# Editing a minibinder against a Yersinia lipocalin-like protein

The target is a lipocalin-like domain-containing protein from Yersinia, possibly just one domain of it.

Target sequence: MLQDGSVSFPMGEKVSGRIHYKKNGTMAAQLYTTERRDFASLDWLEGSDAEMKSAFESALCYFGRYQINEEKQSITHIVEGGLFPNWVGTQMVRYYEFEKDRLILRTPTMPMNNIGQVGVLIWAKIF

Starting binder, 81 residues: SEDDIELTFNLLLFFFVNLNPNNKEFSEEDLEEVRRILKRFGLSEEFFEKVKAFIEKQVKLQDGGSLEFVIAFPPEDKKKQ

Modelled complex:
């Protein structure tokens, strides 16, 4: 993995996740690293600060509605709820491409520390 | 049709492509890494060429301003159809 600004894996190379799009206009997405550690306590509200931070940083999830723009080949996710509360009520644009049973979503270019960053997610169709 | 009530996908891969504005080209080594990653997940050379063209376009656009207005989210996230 090239970390100097070429390719990086924000959730590691081993991820799992699921995305749904329904005809009624709703969607949900969940992404997790596959190497999430159990908390020491069986009580999920009794994690240490480090455990809770690690759990938060290894997951991305939200749900809402979506709109497709075929001319721009984009899907806009309209977030109604999710893990990071700052996303609720926002719209997230994703550019899509299909190749056989694969869906490729990419983010717009996001500025970070004087570099642009484009997220790429590759999904495999189940249904 | 009713068969399109729900489309469901499992995540295979999530990565960032980082575009250095002081470097006008993505290095060939970086592109080869992207190629190997895509090939590992069964994506065609045709698809790699699309990703390469997209990366090259984004590099050019960094100096010329944004073609699209998008709310950027730190850490990322992603999605579909």
């Amino acid at each position: 993995m090239l970390q100097d600004g070429s390719v990086s894996f924000p959730m590691g190379e081993k991820v799992s996740g699921r995305i749904h799009y329904k005809k009624n206009g709703t969607m949900a997405a969940q992404l997790y690293t596959t190497e999430r550690r159990d908390f020491a306590s069986l009580d999920w509200l009794e994690g240490s600060d480090a455990e809770m931070k690690s759990a938060f940083e290894s997951a991305l999830c939200y749900f809402g509605r979506y709109q497709i723009n075929e001319e721009k080949q984009s899907i806009t996710h309209i977030v109604e709820g999710g893990l990071f509360p700052n996303w609720v009520g926002t719209q997230m644009v994703r550019y899509y491409e299909f190749e056989k049973d694969r869906l490729i979503l990419r983010t717009p270019t996001m500025p970070m520390n004087n570099i642009g960053q484009v997220g790429v997610l590759i999904w495999a169709k189940i249904f | 049709s009713e068969d399109d009530i729900e489309l469901t996908f499992n995540l295979l891969l999530f990565f960032f492509v980082n575009l250095n504005p002081n470097n006008k080209e993505f290095s060939e080594e970086d592109l080869e890494e992207v190629r190997r990653i895509l090939k590992r997940f069964g994506l065609s050379e045709e698809f790699f060429e699309k990703v390469k063209a997209f990366i090259e376009k984004q590099v050019k656009l960094q100096d010329g301003g944004s073609l699209e207005f998008v709310i950027a989210f730190p850490p990322e996230d992603k999605k579909k159809q």

The binder lays a long strand, residues 6–18, across the target's strands, making backbone hydrogen bonds with target Gly17, Ile19, Tyr21 and the stretch from Val118 to Ile126. Two helices and several loops add contacts alongside. Below, residues belong to the binder unless marked as the target's.

Every structure and outcome here is a computed prediction, with nothing measured in a lab. The starting binder is the first lead.

## Tryptophan in place of Phe54

Problem: How does a larger ring in the second helix fare?

Solution: The mutant ranks lower. Phe54 rests against target Arg106 and Val118, but with tryptophan the model cannot place the binder reliably. The bulkier ring may not fit.

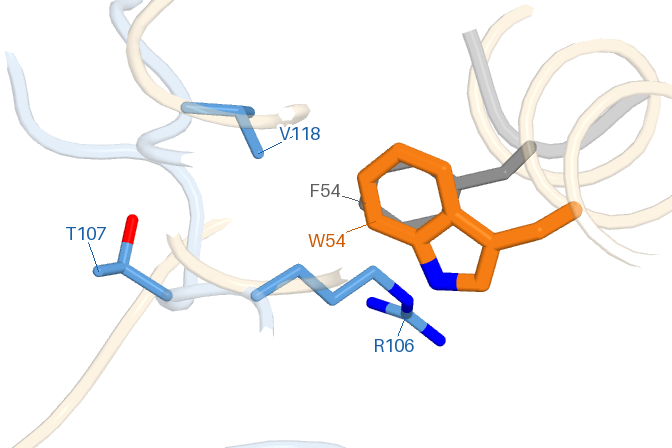
Tryptophan in place of Phe54, overlaid on the earlier pose near target Arg106 and Val118, with the old side chain gray, the new orange and target residues blue. Dashes in these pictures mark polar contacts in a single prediction; the discussion ignores those that don't recur across predictions.

## Tyrosine in place of Phe14 and Phe47, alanine in place of Phe16, tryptophan in place of Phe41

Problem: What follows from replacing these phenylalanines?

Solution: The rank falls, and the pose becomes uncertain. Phe14 contacts target Met11, Leu31 and Leu121, while Phe16 covers target Pro10. Alanine would forfeit that cover, though any of the edits could be responsible.

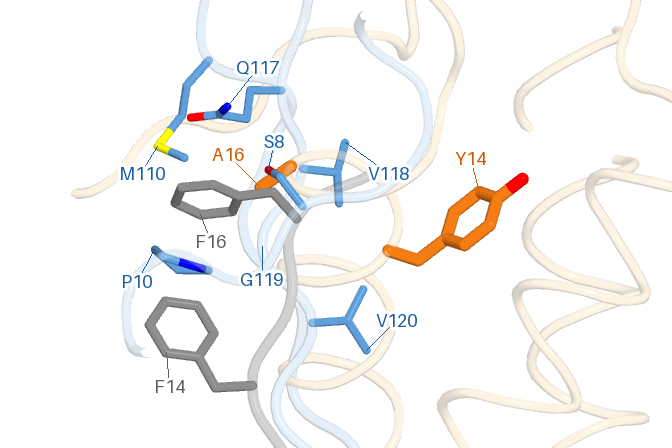
Tyrosine in place of Phe14 and alanine in place of Phe16, overlaid near target Pro10 and Val120.

## Aspartate in place of Glu6, arginine in place of Phe15, methionine in place of Lys80

Problem: How do these strand and tail edits compare with the current lead?

Solution: They rank lower, with no dependable pose. Glu6 hydrogen-bonds to target His20, and Lys80 has no lasting contact. Phe15 lies against target Val7, Phe9 and Val120, a nonpolar patch that plausibly suits arginine poorly.

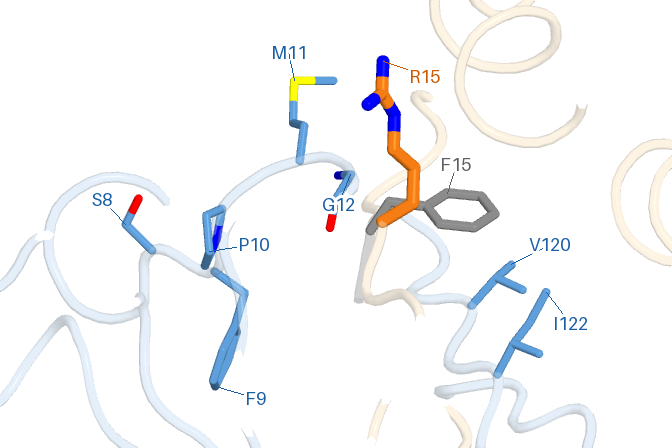
Arginine in place of Phe15, near target Phe9 and Val120.

## Leucine in place of Phe9 and Val17, arginine in place of Leu19

Problem: What do edits at both ends of the strand do?

Solution: This mutant ranks lower and cannot be placed with confidence. Phe9 nestles among target Ile19, Phe98, Leu103 and Trp123; Val17 and Leu19 pair with the backbone of target Val118 and Gly116. The edits' separate effects are unknown.

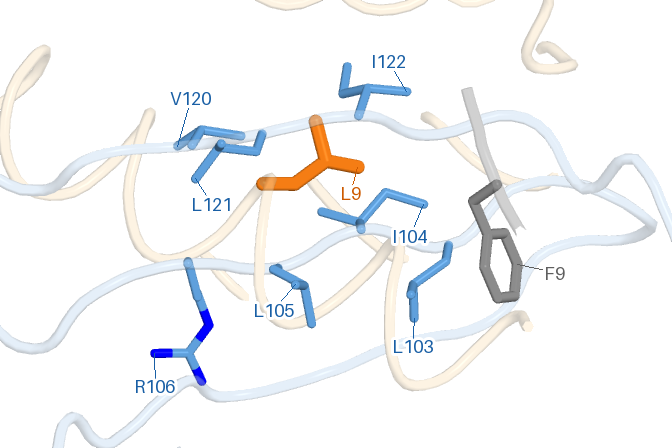
Leucine in place of Phe9, overlaid near target Leu103 and Leu121.

## Phenylalanine in place of Lys79

Problem: Does an aromatic residue in the tail matter?

Solution: It ranks higher and becomes the current lead. Neither side chain touches the target steadily. Asn18 gains a hydrogen bond to the backbone of target Ser6 while some packing elsewhere disappears, so the contacts offer no clear explanation.

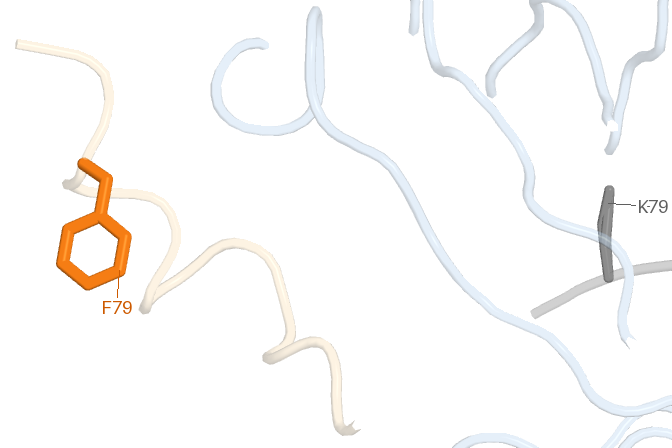
Phenylalanine in place of Lys79, with the old binder overlaid and no target residue close enough to draw.

## Asparagine in place of Glu6, tyrosine in place of Phe26, glutamate in place of Asp30

Problem: How do these modest chemical changes fare?

Solution: They rank far lower, leaving the pose unresolved. Glu6 reaches target His20 and Lys22, while Phe26 and Asp30 touch target Gly5. Shortening Glu6 may cost its hydrogen bond, as aspartate might have, but neither replacement is tested alone.

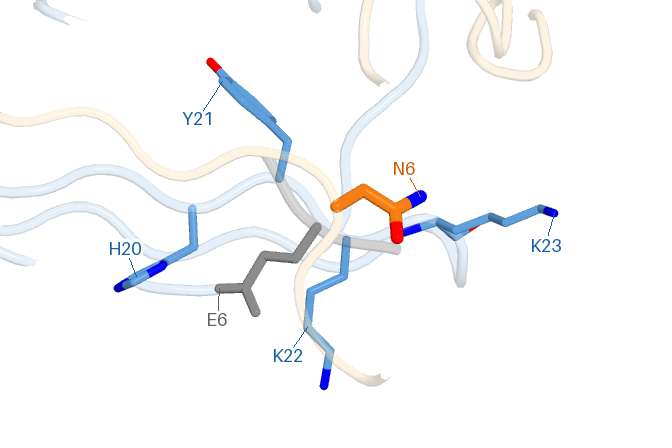
Asparagine in place of Glu6, near target His20 and Lys22.

## Leucine in place of Phe9, proline in place of Asn18, threonine in place of Asp30

Problem: Where do these edits to the strand and first helix rank?

Solution: Higher, and all are carried forward. The pose shifts. Leu9 keeps most of the old packing, and Leu7 takes over the contact with target Phe98. Pro18 trades Asn18's hydrogen bonds for simple packing on target Gly5 and Ser6, while Thr30 hydrogen-bonds to the backbone of target Gly5. Credit cannot be divided, but leucine at 9 is evidently tolerated in this company.

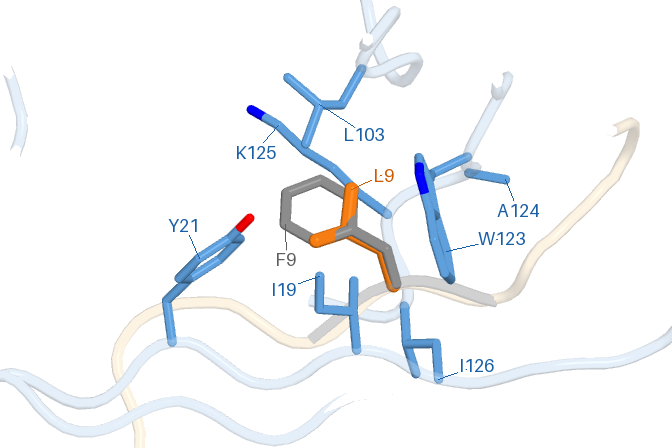
Leucine in place of Phe9, near target Ile19, Leu103 and Trp123.

## Glutamate in place of Thr8

Problem: What does an acid do at this strand position?

Solution: The rank is about the same, so Thr8 stays. Glutamate still lies against target Arg18, His20 and Ile126, but loses the hydrogen bonds to the latter two. Those bonds appear dispensable here.

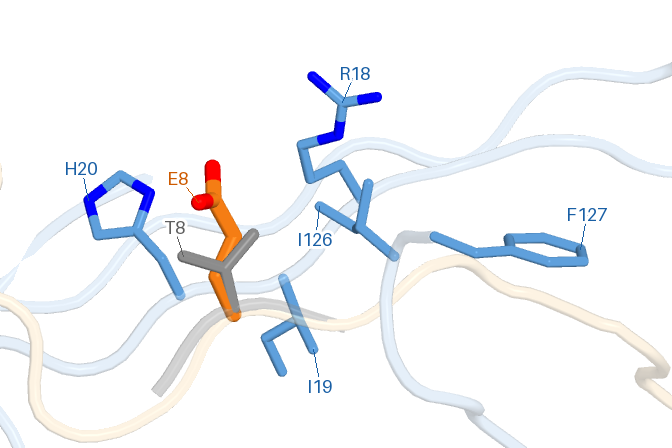
Glutamate in place of Thr8, near target Arg18, His20 and Ile126.

## Valine in place of Thr8, isoleucine in place of Leu9, tyrosine in place of Phe41 and Phe69

Problem: How do close chemical relatives fare together?

Solution: The mutant ranks far lower and has no reliable pose. Phe41 touches target Glu13, and Phe69 grazes target Pro108. Valine removes Thr8's hydroxyl, and isoleucine's earlier branch might fit poorly beside target Trp123, but the cause remains open.

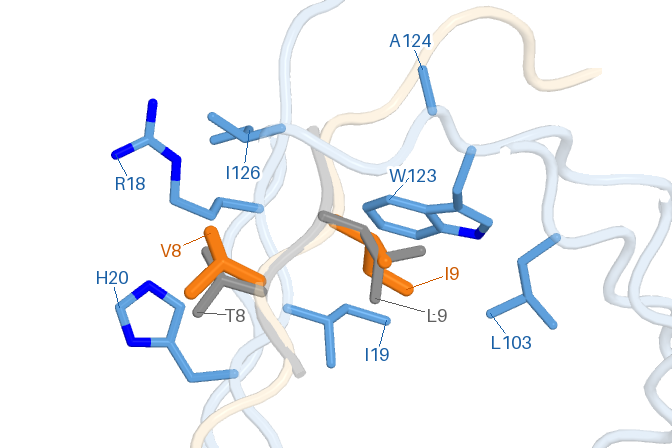
Isoleucine in place of Leu9 and valine in place of Thr8, near target His20 and Trp123.

## Leucine in place of Pro74

Problem: What happens when the tail loses this proline?

Solution: It ranks lower. Pro74 packs against target Trp87, whereas leucine only brushes target Gln91, and neighboring Phe73 loses contacts too. Proline's rigidity may help position the loop.

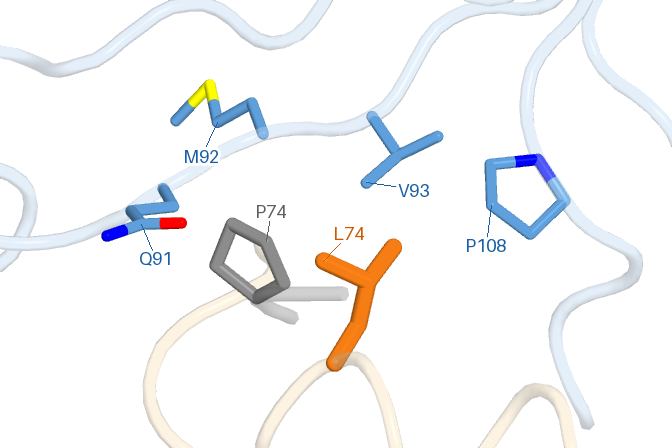
Leucine in place of Pro74, with the old binder overlaid, near target Gln91 and Val93.

## Glutamine in place of Phe14, asparagine in place of Phe16, glutamate in place of Arg40, alanine in place of Lys50

Problem: How does this mutant of the strand and both helices compare?

Solution: It ranks far lower, with no trustworthy pose. The edits remove the rings flanking target Pro10 and the positive charges that pair Arg40 with target Glu13 and Lys50 with target Glu99. Glu40 could also repel target Glu13. Any of these might contribute.

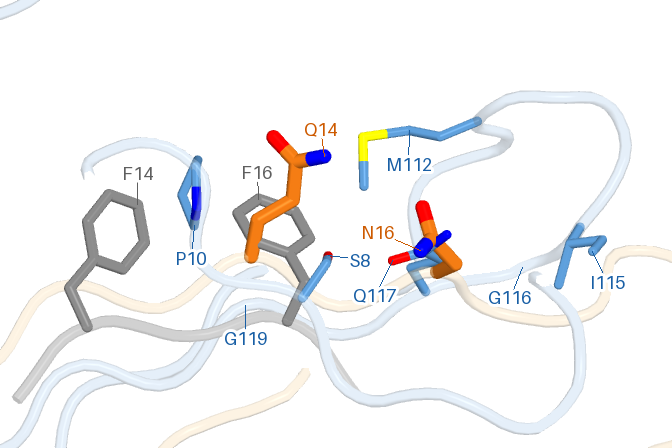
Asparagine in place of Phe16 and glutamine in place of Phe14, overlaid near target Pro10 and Gln117.

## Asparagine in place of Phe69

Problem: What does a small polar residue do in this loop?

Solution: The mutant ranks higher and is the new lead. Phe69 grazes target Pro108, and Asn69 merely grazes target Met110. Contacts do not explain the gain; perhaps a polar group better suits a position with so little packing.

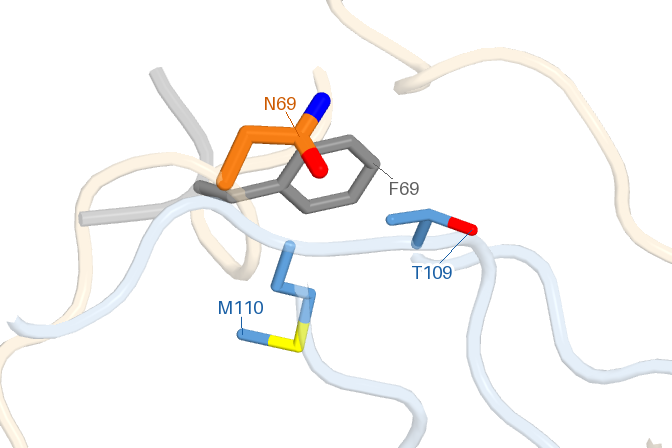
Asparagine in place of Phe69, with the old binder overlaid, near target Thr109 and Met110.

## Phenylalanine in place of Lys80

Problem: Does another ring in the tail change the rank?

Solution: The rank is essentially unchanged, and Lys80 stays. The pose shifts, but neither residue holds a contact with the target.

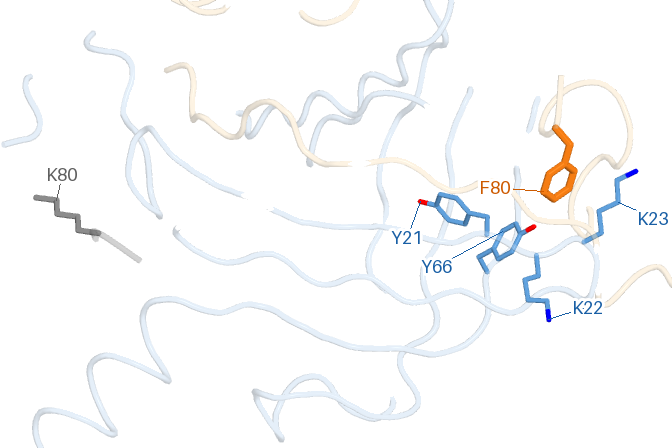
Phenylalanine in place of Lys80, with the old binder overlaid, near target Tyr21 and Tyr66.

## Alanine in place of Thr8 and Asn69, tryptophan in place of Phe41

Problem: How do two smaller side chains and a larger one fare?

Solution: They rank far lower, and the binder's placement is uncertain. Phe41 and Asn69 hardly reach the target. Alanine could lose the packing at position 8 that glutamate preserves, or tryptophan could crowd the first helix.

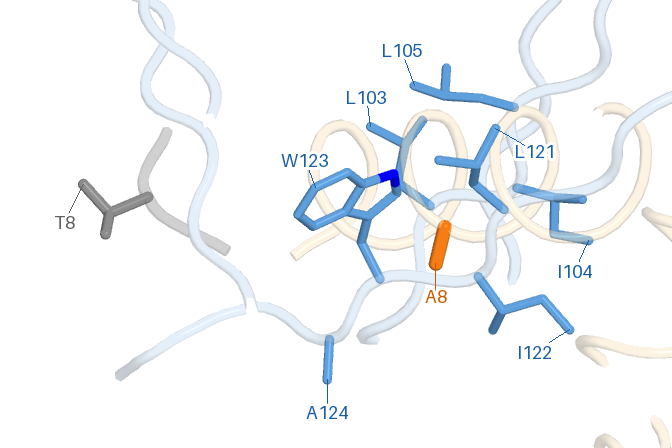
Alanine in place of Thr8, overlaid near target Ile122, Trp123 and Ala124.

## Glutamate in place of Leu9, alanine in place of Leu11, glutamine in place of Glu46

Problem: Where do these strand and helix edits leave the design?

Solution: It ranks lower. In a shifted pose, Glu9 gains hydrogen bonds to the target's backbone but loses packing on target Ile19 and Leu103. Ala11 no longer reaches target Val15, Leu31 or Leu121. Gln46 turns a like-charge encounter with target Glu99 into a hydrogen bond, yet the lost hydrophobic packing probably matters more.

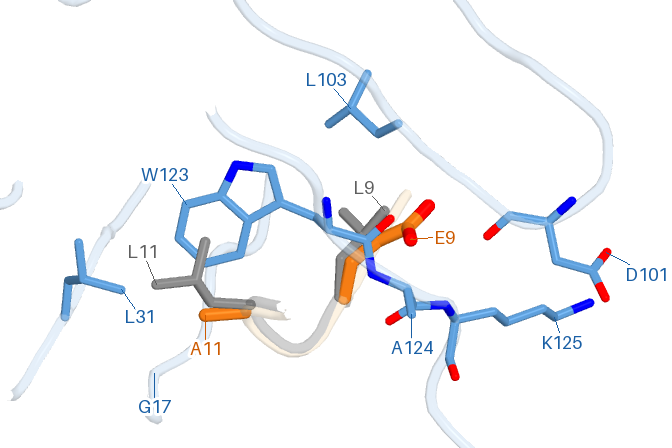
Glutamate in place of Leu9 and alanine in place of Leu11, near target Leu31, Leu103 and Trp123.

## Phenylalanine in place of Glu33, glutamine in place of Leu61, threonine in place of Leu67, tyrosine in place of Asn69

Problem: What comes of these helix and loop edits?

Solution: The rank drops and the pose moves. Phe33 packs on target Val7 and Phe9 but lacks Glu33's hydrogen bond to the backbone of target Val7. Tyr69 reaches target Gln67 and Thr76. The replaced leucines have no steady target contacts, though they might support the binder's fold.

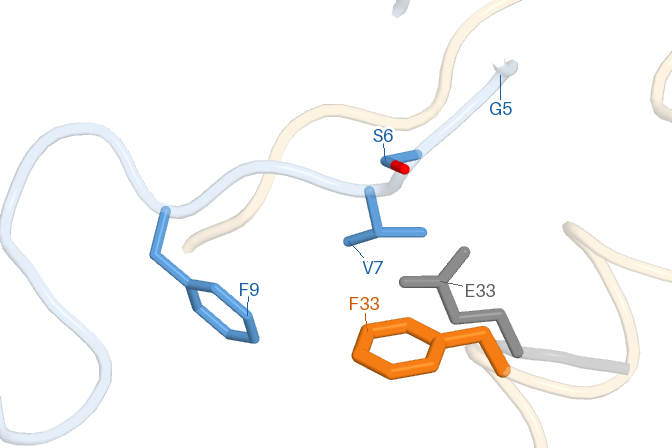
Phenylalanine in place of Glu33, near target Val7 and Phe9.

## Aspartate in place of Leu43, tryptophan in place of Val51, leucine in place of Val59, tyrosine in place of Glu76

Problem: How does this mutant of the loops and second helix rank?

Solution: Far lower, despite new contacts. Asp43 forms a salt bridge with target Arg102, Trp51 packs on target Ile104 and Val120, and Tyr76 meets target Met110 and Met112. Leu59 stays marginal. Phe54 loses target Arg106, but the contacts leave so large a fall unexplained.

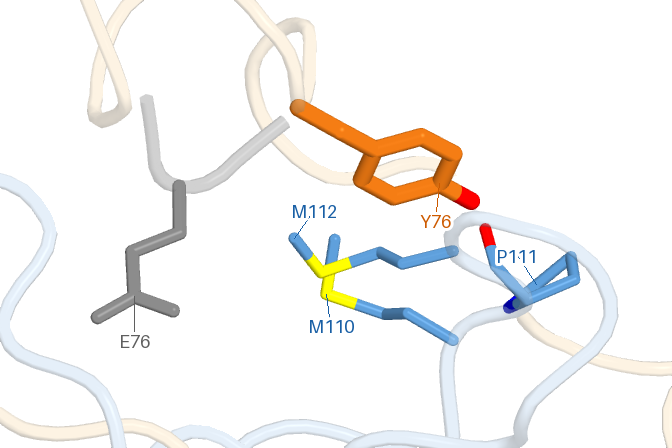
Tyrosine in place of Glu76, with the old binder overlaid, near target Met110 and Met112.

## Asparagine in place of Asp3, leucine in place of Pro18 and Gln81, tryptophan in place of Phe79

Problem: What follows from editing both termini and the strand's end?

Solution: The mutant ranks far lower, and no convincing pose emerges. Of the replaced residues, only Pro18 has substantial contact, with target Gly5, Ser6 and Val7. It is a suspect, but position 79 has already mattered without touching the target.

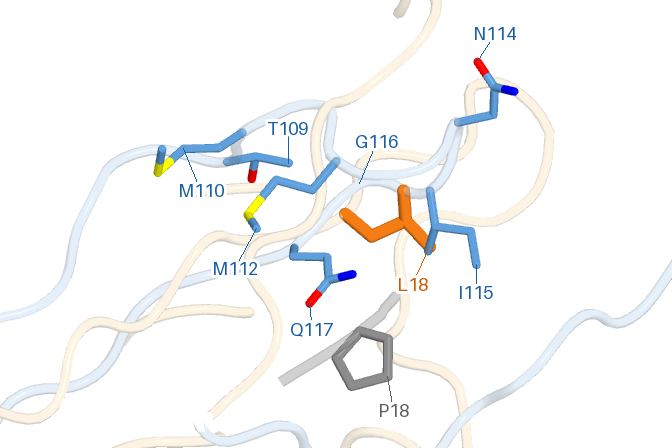
Leucine in place of Pro18, overlaid near target Ile115, Gly116 and Gln117.

## Arginine in place of Phe14, histidine in place of Phe41, glutamate in place of Gln62, phenylalanine in place of Lys80

Problem: How do these strand, helix and tail edits compare with the current lead?

Solution: They rank higher and are all kept. Arg14 retains packing on target Leu31 and Leu121 but loses target Pro10 and Met11. His41 hydrogen-bonds to target Glu13. Glu62 forms a salt bridge with target Arg106 and hydrogen bonds with target Thr109. As the pose shifts, Phe79 settles against target Tyr21 and Ile75, while Phe80 makes only glancing contact. The polar pairings plausibly help, though this mutant isolates no edit.

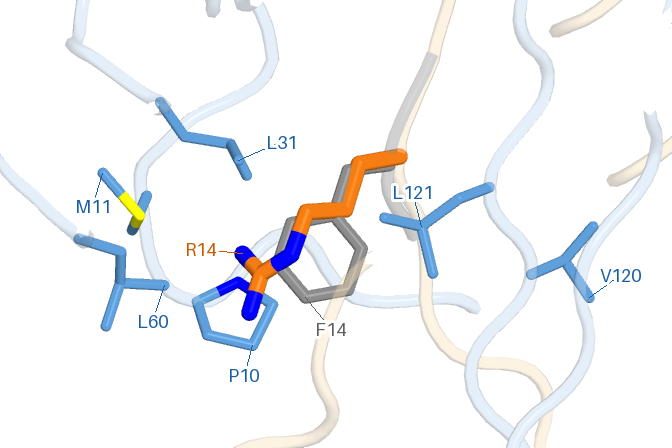
Arginine in place of Phe14, near target Leu31 and Leu121.

## The resulting design

That mutant is the best overall, ranking far higher than the start, with a confidently predicted interface. It carries Leu9, Arg14, Pro18, Thr30, His41, Glu62, Asn69, Phe79 and Phe80.

Final sequence: SEDDIELTLNLLLRFFVPLNPNNKEFSEETLEEVRRILKRHGLSEEFFEKVKAFIEKQVKLEDGGSLENVIAFPPEDKFFQ

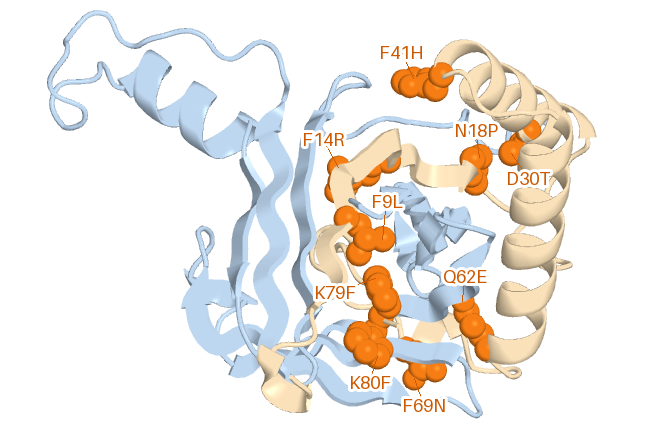
The final complex, with the target pale blue, the binder pale orange and side chains that differ from the start as orange spheres.

## What this target wants

The predictions favor a long strand paired with the target's backbone and anchored by hydrophobic side chains: Leu9 by target Ile19 and Leu103, Leu11 by target Leu31 and Leu121, Phe15 by target Val7 and Phe9, and Phe16 by target Pro10. Position 8 accepts threonine or glutamate, and position 14 can carry arginine, whose long stem can supply packing.

Around the strand, the favored design places Phe47 and Phe54 against target Ile104, Arg40 and His41 by target Glu13, and Glu62 by target Arg106. Single edits support a small polar residue at 69, proline at 74 and phenylalanine at 79.

The predictions argue against tryptophan at 54 and leucine at 74. Less certainly, since these edits come in groups, they discourage shortening Glu6, enlarging the ring at 41, or putting small or polar residues at the strand's hydrophobic anchors. Added contacts alone do not promise stronger predicted binding.